Target: four helix bundle protein from Saganbacteria.

Target sequence: MQKFDIKDRTLDFAIRLAKLIKKFPKDSAGLVLSRQLIRAGTSVGANMEEADGASTRKDFFNKVSIARKEARETRYWLKVVIGSEILNHASNIEEAKKLIEESTEIIKILSSIIKKK

Starting nanobody (both chains are numbered sequentially): QVQLVESGGGLVQAGGSLRLSCAASRRTIDSYAFAWFRQAPGKEREFVAKIRWLSGDTTYGDSVKGRFTISRDKGKNTVYLQMDSLKPEDTAVYYCAAFMYYVGTIFSDLYDYWGQGTQVTVSS

Predicted complex (target, then binder):
């Protein structure tokens, strides 16, 4: 059972992604996918930080909506990483699969917040 | 599903102190954020303070910064509001509120669970 609130979870998610991309090959596919993945993945938590500081209801929901969009994009890139087989070692592939699961949970949580709009 | 019960309100002279308590009925509230709101007669509900349950991170409304302190006791499932240097304009009904999955918000209509409120009256 996860014990962290959404701010902690999105920070942990970004850190795990940063560690995972270190395992990508340094060829053109690996470099492009690592850049796309880290940009989208770190934006999830960054937008949640901005939502926490929002002074208007509209800005709050805008930042949460962006965070959810970025989580969906991150999940897509993780599926590309797995399907393109650029990762070696079973432990790295397993981490990518666990990050897909976590992105799915983050999307569910952000969706439940957005329903309050 | 979560029940919130406020206590500790009362009458106090200006410059005095009060401590409000908000007891939460649920044992596992790790992902929750909690807030105090207040409402004076004829006025809109005003954000006072919020706390992330797990981390303890806090945020305060401008009118109470430096005078009020929000805290929590994980062992007692209780959130507190220590109110110091009280002013007549702090007179209001104080409400405890909870919001699941989030660090909290200043927008009262987003909170899922509410207590019934406790009256604070500050005489001059």
């Amino acid at each position: 059972m996860q014990k962290f609130d959404i701010k902690d979870r999105t920070l942990d998610f970004a850190i795990r992604l940063a560690k995972l991309i270190k395992k990508f090959p340094k060829d053109s596919a690996g470099l492009v996918l690592s850049r796309q993945l880290i940009r989208a993945g770190t934006s999830v938590g960054a937008n949640m930080e901005e939502a926490d500081g929002a002074s208007t209801r509209k800005d709050f929901f805008n930042k949460v909506s962006i965070a959810r969009k970025e989580a969906r994009e991150t999940r897509y890139w993780l599926k590309v990483v797995i399907g393109s087989e650029i990762l070696n070692h079973a432990s790295n592939i397993e981490e990518a699969k666990k990050l897909i699961e976590e992105s799915t949970e983050i999307i569910k949580i952000l969706s439940s917040i957005i329903k309050k709009k | 599903q979560v029940q919130l019960v406020e206590s500790g309100g009362g009458l106090v002279q200006a410059g005095g102190s009060l401590r409000l308590s908000c007891a939460a009925s649920r044992r596992t509230i790790d992902s929750y954020a909690f807030a105090w709101f207040r409402q004076a007669p004829g006025k809109e509900r005003e954000f006072v303070a919020k706390i992330r349950w797990l981390s303890g991170d806090t945020t305060y409304g401008d009118s109470v910064k430096g005078r009020f302190t929000i805290s929590r006791d994980k062992g007692k499932n209780t959130v507190y509001l220590q109110m110091d240097s009280l002013k007549p304009e702090d007179t209001a009904v104080y409400y405890c509120a909870a919001f699941m999955y989030y660090v909290g918000t200043i927008f009262s209509d987003l909170y899922d669970y509410w207590g019934q409120g406790t009256q604070v009256t500050v005489s001059s």

All structures and binding effects described here are computed predictions, not measurements.

## Design 1: D109L

D109L puts leucine in place of the binder's Asp109, a CDR3 residue that forms a salt bridge with target Arg57. The design is predicted to bind far worse than the starting nanobody. It cannot be placed on the target with confidence, plausibly because leucine offers the arginine no opposite charge.

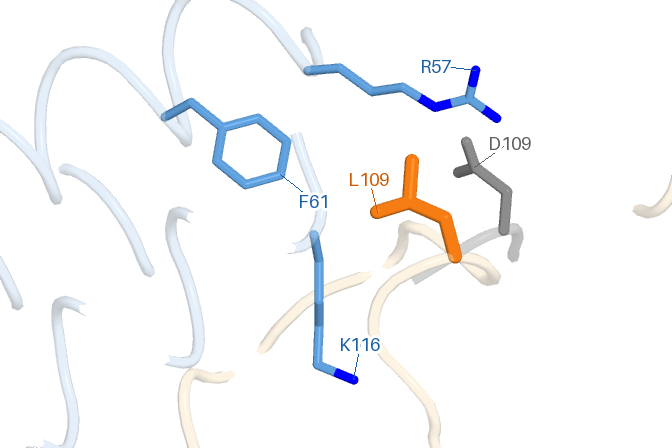
D109L, with the old side chain in gray, the new one in orange, and target Arg57, Phe61 and Lys116 in blue. Each close-up shows one of several predicted models, with close polar atoms joined by dashes; the text goes by what most predictions agree on, which may be fewer bonds.

## Design 2: D109N

D109N turns the same partner of target Arg57 into a neutral amide. The modelled interface deteriorates sharply, and no reliable pose emerges. Asparagine keeps roughly the size and shape of aspartate, so the missing negative charge is the likely cause.

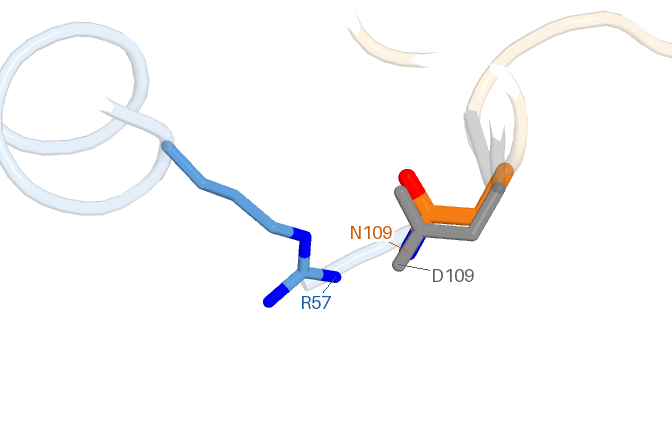
D109N beside target Arg57.

## Design 3: D109G

D109G removes the binder side chain that pairs with target Arg57 altogether. The predicted effect is strongly negative. The binding geometry is again uncertain. Glycine may loosen the loop, but the loss it shares with leucine and asparagine is the salt bridge.

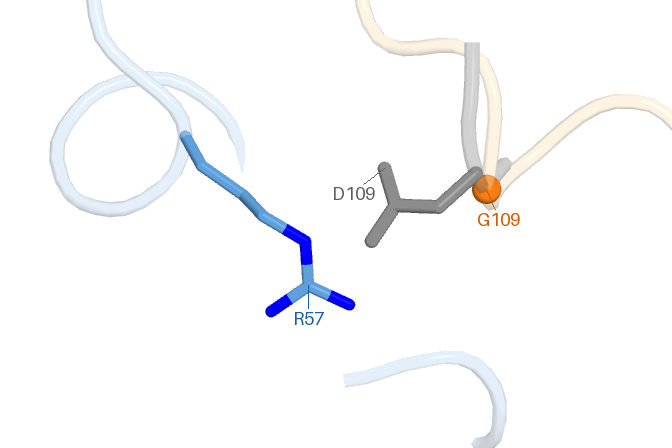
D109G with target Arg57.

## Design 4: F107T

Binder Phe107, in CDR3, lies against target Ser55, Thr56, Arg57 and Phe60, and F107T exchanges its ring for a small polar group. The modelled interaction gets much weaker. The pose is too uncertain to assign new contacts, but threonine probably cannot cover the surface that the ring spans.

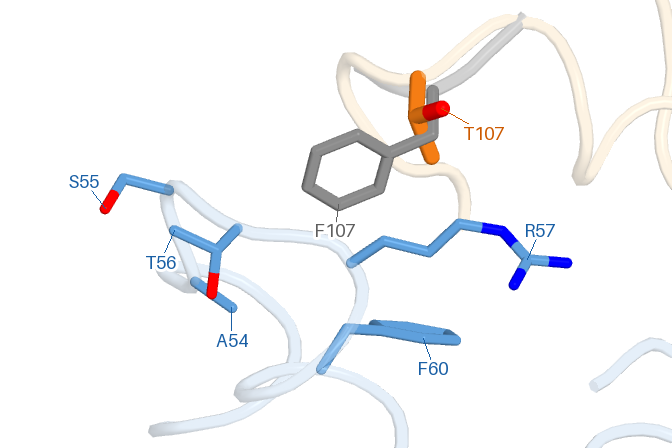
F107T laid onto the earlier design's pose, with target Ala54, Ser55, Thr56, Arg57 and Phe60.

## Design 5: L54S

L54S introduces serine in CDR2, where binder Leu54 rests on target Phe4. This design is predicted to bind better and becomes the running best, so L54S is carried forward. Ser54 still touches Phe4 and adds hydrogen bonds to target Asp5 and Asp8. A small hydroxyl group seems to suit this acidic patch better than a hydrocarbon side chain, which cannot donate hydrogen bonds.

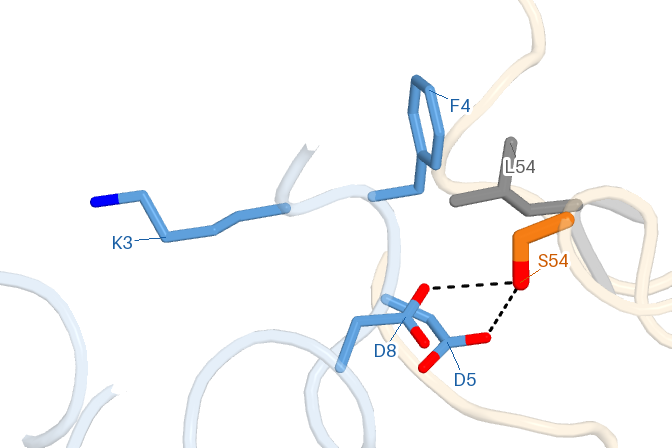
L54S among target Lys3, Phe4, Asp5 and Asp8.

## Design 6: D109E

D109E lengthens by one carbon the binder's acidic side chain opposite target Arg57. Relative to the running best, the predicted effect is negative. Glu109 keeps the salt bridge and also lies against the arginine. The penalty is smaller than with the uncharged replacements, suggesting that charge matters most and that aspartate's shorter reach fits better.

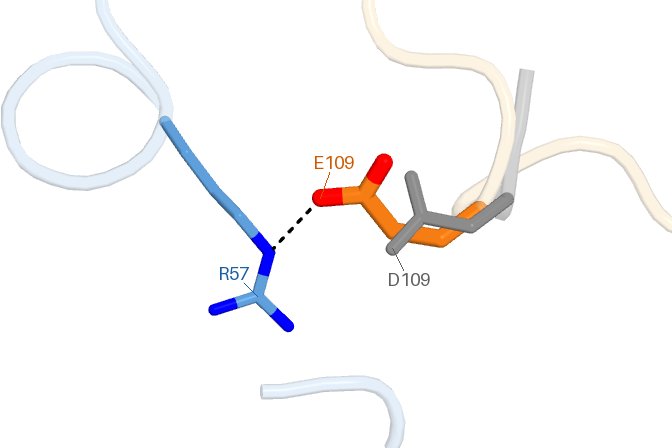
D109E next to target Arg57.

## Design 7: S31N

In the running best, binder Ser31 in CDR1 touches target Phe4, and S31N gives it a larger polar side chain. The substitution is predicted to be neutral and is not kept. Asn31 makes the same contact, apparently gaining nothing from its amide.

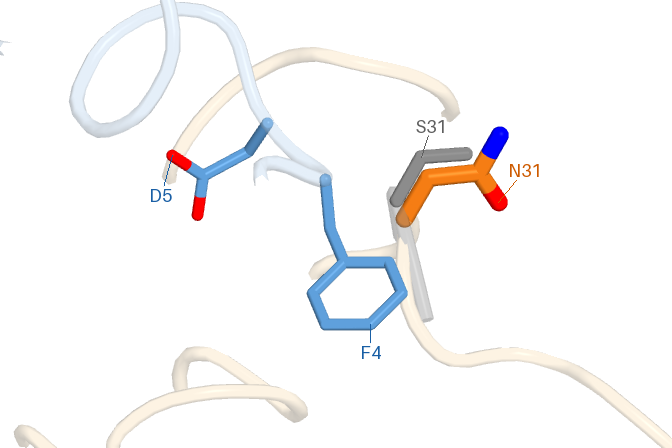
S31N near target Phe4 and Asp5.

## Design 8: Y102G

Y102G strips the side chain from binder Tyr102 in CDR3, which contacts target Ile6, Met48, Phe60 and Ile113 and hydrogen bonds to the backbone of target Asp52. The modelled interface improves, and the running best now carries both L54S and Y102G.

Gly102 only grazes target Asp5, but the contacts around it shift. Binder Lys50 gains a hydrogen bond to the Asp52 backbone, while binder Phe99 and Tyr101 reach target Ile113 and Ser112, respectively. Binder Val103 leaves target Lys7 and now sits against Ile6, Met48 and Phe60. Binder Ser31 loses target Phe4, and binder Leu110 loses its backbone hydrogen bond to target Lys116. Glycine may let the loop settle so that neighbouring residues take over the tyrosine's work.

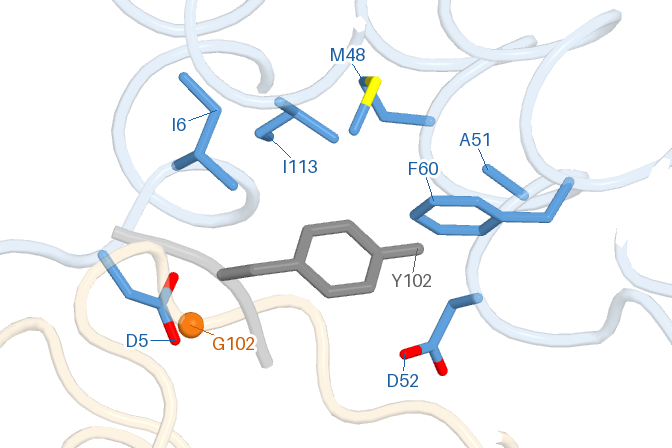
Y102G with target Asp5, Ile6, Met48, Asp52, Phe60 and Ile113.

## Design 9: F107N

F107N replaces the binder ring that now covers target Ser55, Thr56 and Arg57 with a short amide. It is predicted to be highly deleterious. Asn107 retains only Arg57, and binder Leu110 loses target Phe61 and Lys116. New contacts from binder Ser31 and Met100 around target Phe4 do not compensate. As with threonine, a small polar residue appears unable to stand in for the broad aromatic face.

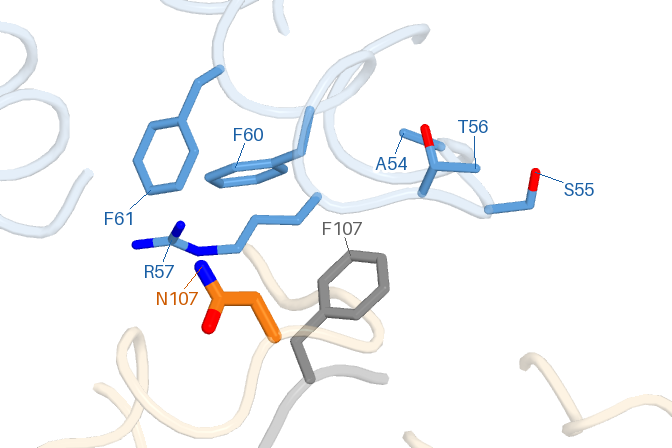
F107N with target Ser55, Thr56, Arg57, Phe60 and Phe61.

## Design 10: T105S

Binder Thr105 in CDR3 leans on target Phe60, and T105S removes its methyl group. The modelled interaction gets weaker. Ser105 has no consistent contact with the target, and binder Leu110 loses target Phe61, although binder Ser31 picks up target Asp5. The methyl probably helps seat the loop on the two aromatic rings.

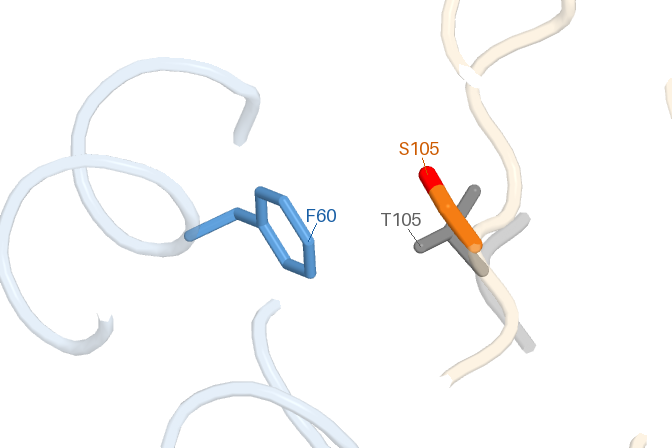
T105S beside target Phe60.

## Design 11: G102R

G102R places a long, positively charged side chain at binder Gly102, which only brushes target Asp5. The design is predicted to bind much worse. Arg102 forms a salt bridge with Asp5, but binder Phe99 loses target Ile113 and binder Thr105 loses target Phe60. Together with the tyrosine result, this suggests that bulk here disturbs the loop's packing, at a cost the new charge pair does not repay.

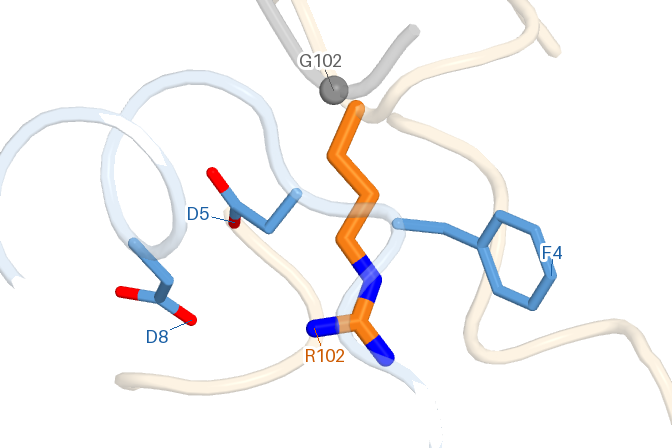
G102R near target Phe4, Asp5 and Asp8.

## Design 12: D112Y

D112Y swaps binder Asp112, the CDR3 residue in a salt bridge with target Lys116, for tyrosine. The modelled interface deteriorates. Tyr112 makes only marginal contact with the lysine, so a charge pair seems to be given up for almost no packing.

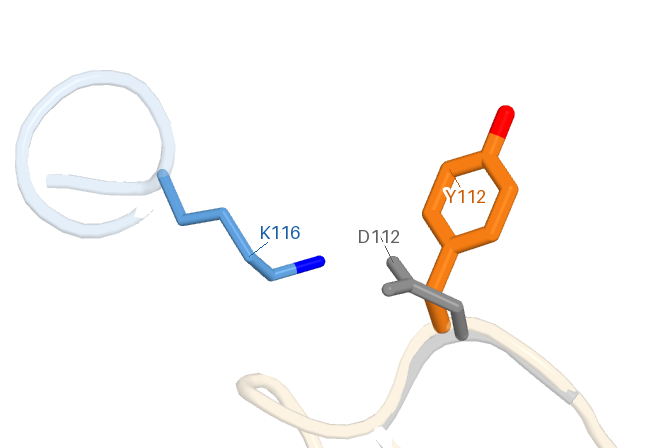
D112Y next to target Lys116.

## Design 13: G104Y

Binder Gly104 in CDR3 makes only glancing contact with target Asp52, and G104Y adds a large aromatic side chain there. The substitution is predicted to be deleterious. Tyr104 lies against Asp52 and hydrogen bonds to it, while binder Lys50 loses its hydrogen bond to that residue's backbone. The tyrosine may displace an existing interaction, or the loop may need glycine's flexibility.

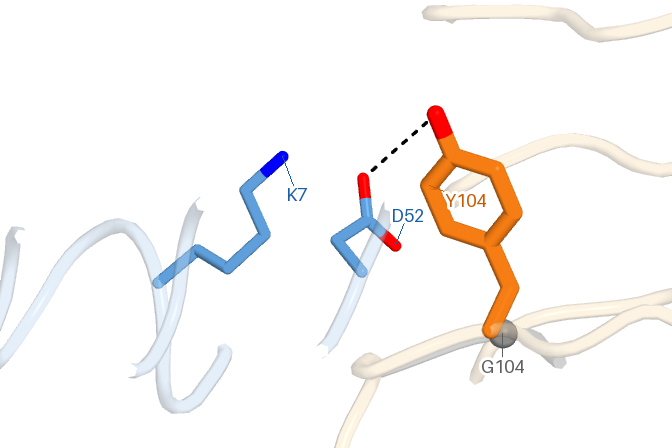
G104Y with target Lys7 and Asp52.

## Design 14: L110K

L110K brings a positive charge to CDR3 where binder Leu110 nestles against target Phe60, Phe61 and Lys116. The predicted effect is large and negative. No dependable bound arrangement is found. Lysine is presumably a poor match for two nonpolar rings, and nearby target Arg57 and Lys116 may repel it.

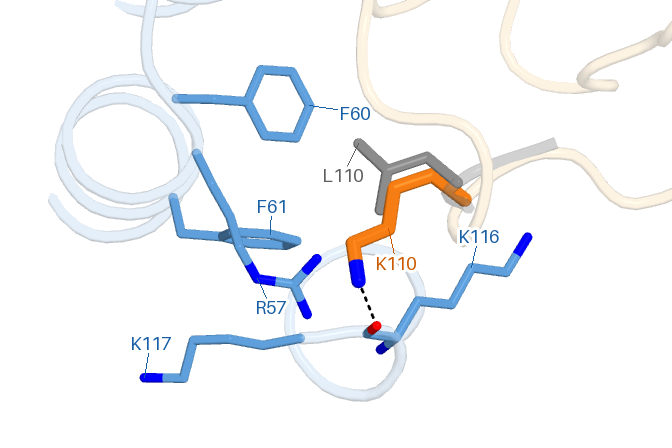
L110K among target Arg57, Phe60, Phe61, Lys116 and Lys117.

## Design 15: R52W

R52W puts tryptophan in place of binder Arg52 in CDR2, which forms salt bridges with target Asp5 and Asp8 while lying against the like-charged target Lys7. The modelled interaction gets far weaker.

Trp52 touches target Asp5, Ile6, Lys7 and Asp52. Binder Asp57 gains a salt bridge with Lys7, and binder Val103 and Phe107 reach target Ile113 and Phe60, respectively. However, the arginine's salt bridges disappear, as does the backbone hydrogen bond between binder Tyr101 and target Ile6. These polar links appear to outweigh both the added contacts and the relief of charge repulsion.

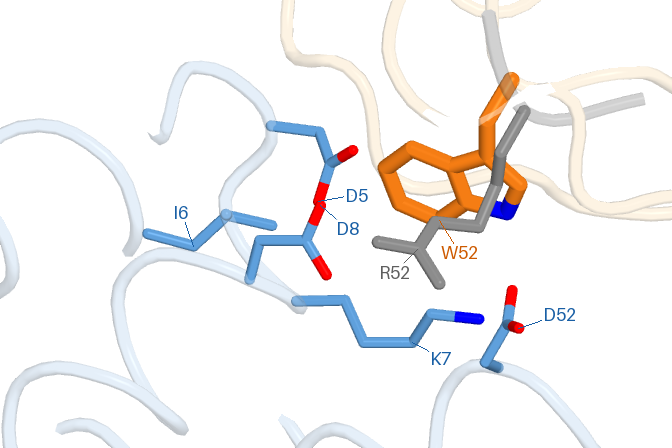
R52W with target Asp5, Ile6, Lys7, Asp8 and Asp52.

## What the predictions favor

The best design overall is design 8, carrying L54S and Y102G. It is predicted to bind far better than the starting nanobody, with moderate confidence in the modelled interface.

Final sequence: QVQLVESGGGLVQAGGSLRLSCAASRRTIDSYAFAWFRQAPGKEREFVAKIRWSSGDTTYGDSVKGRFTISRDKGKNTVYLQMDSLKPEDTAVYYCAAFMYGVGTIFSDLYDYWGQGTQVTVSS

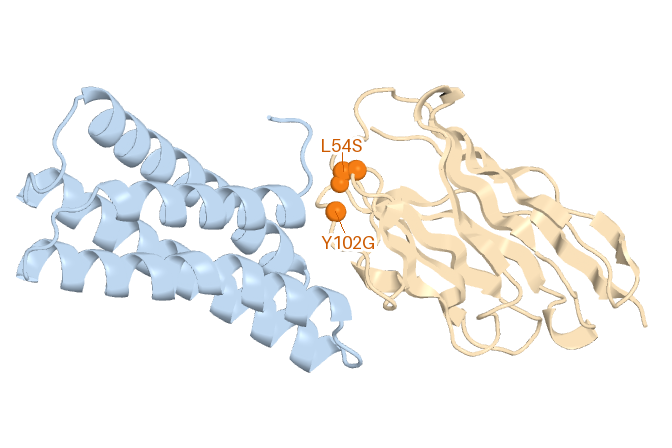
The whole final complex, with the target in pale blue, the binder in pale orange and the L54S and Y102G sites as orange spheres.

The predictions favor a binder that matches the target's charges. Binder Arg52 pairs with target Asp5 and Asp8, supported by a small hydrogen bond donor at binder position 54. Binder Asp109 and Asp112 pair with target Arg57 and Lys116, respectively, and aspartate is preferred even over glutamate at 109. Binder Lys50 pairs with target Asp52, although no substitution tests it.

The target's nonpolar surface is covered by CDR3. The models prefer the binder's aromatic Phe107 across target Ser55 to Arg57, its hydrophobic Leu110 on target Phe60 and Phe61, and its methyl-bearing Thr105 on Phe60. Binder Phe99, Tyr101 and Val103, also untested, cover the patch around target Ile6, Met48, Ile109 and Ile113. Glycine is favored at binder positions 102 and 104, probably because it gives this loop room to fit.

On the binder, the predictions argue against neutralizing positions 52, 109 or 112, putting a small polar residue at 107, trimming 105, or placing a positive charge at 110. They also disfavor bulk at 102 and 104, even when the larger side chain makes a salt bridge or hydrogen bond of its own.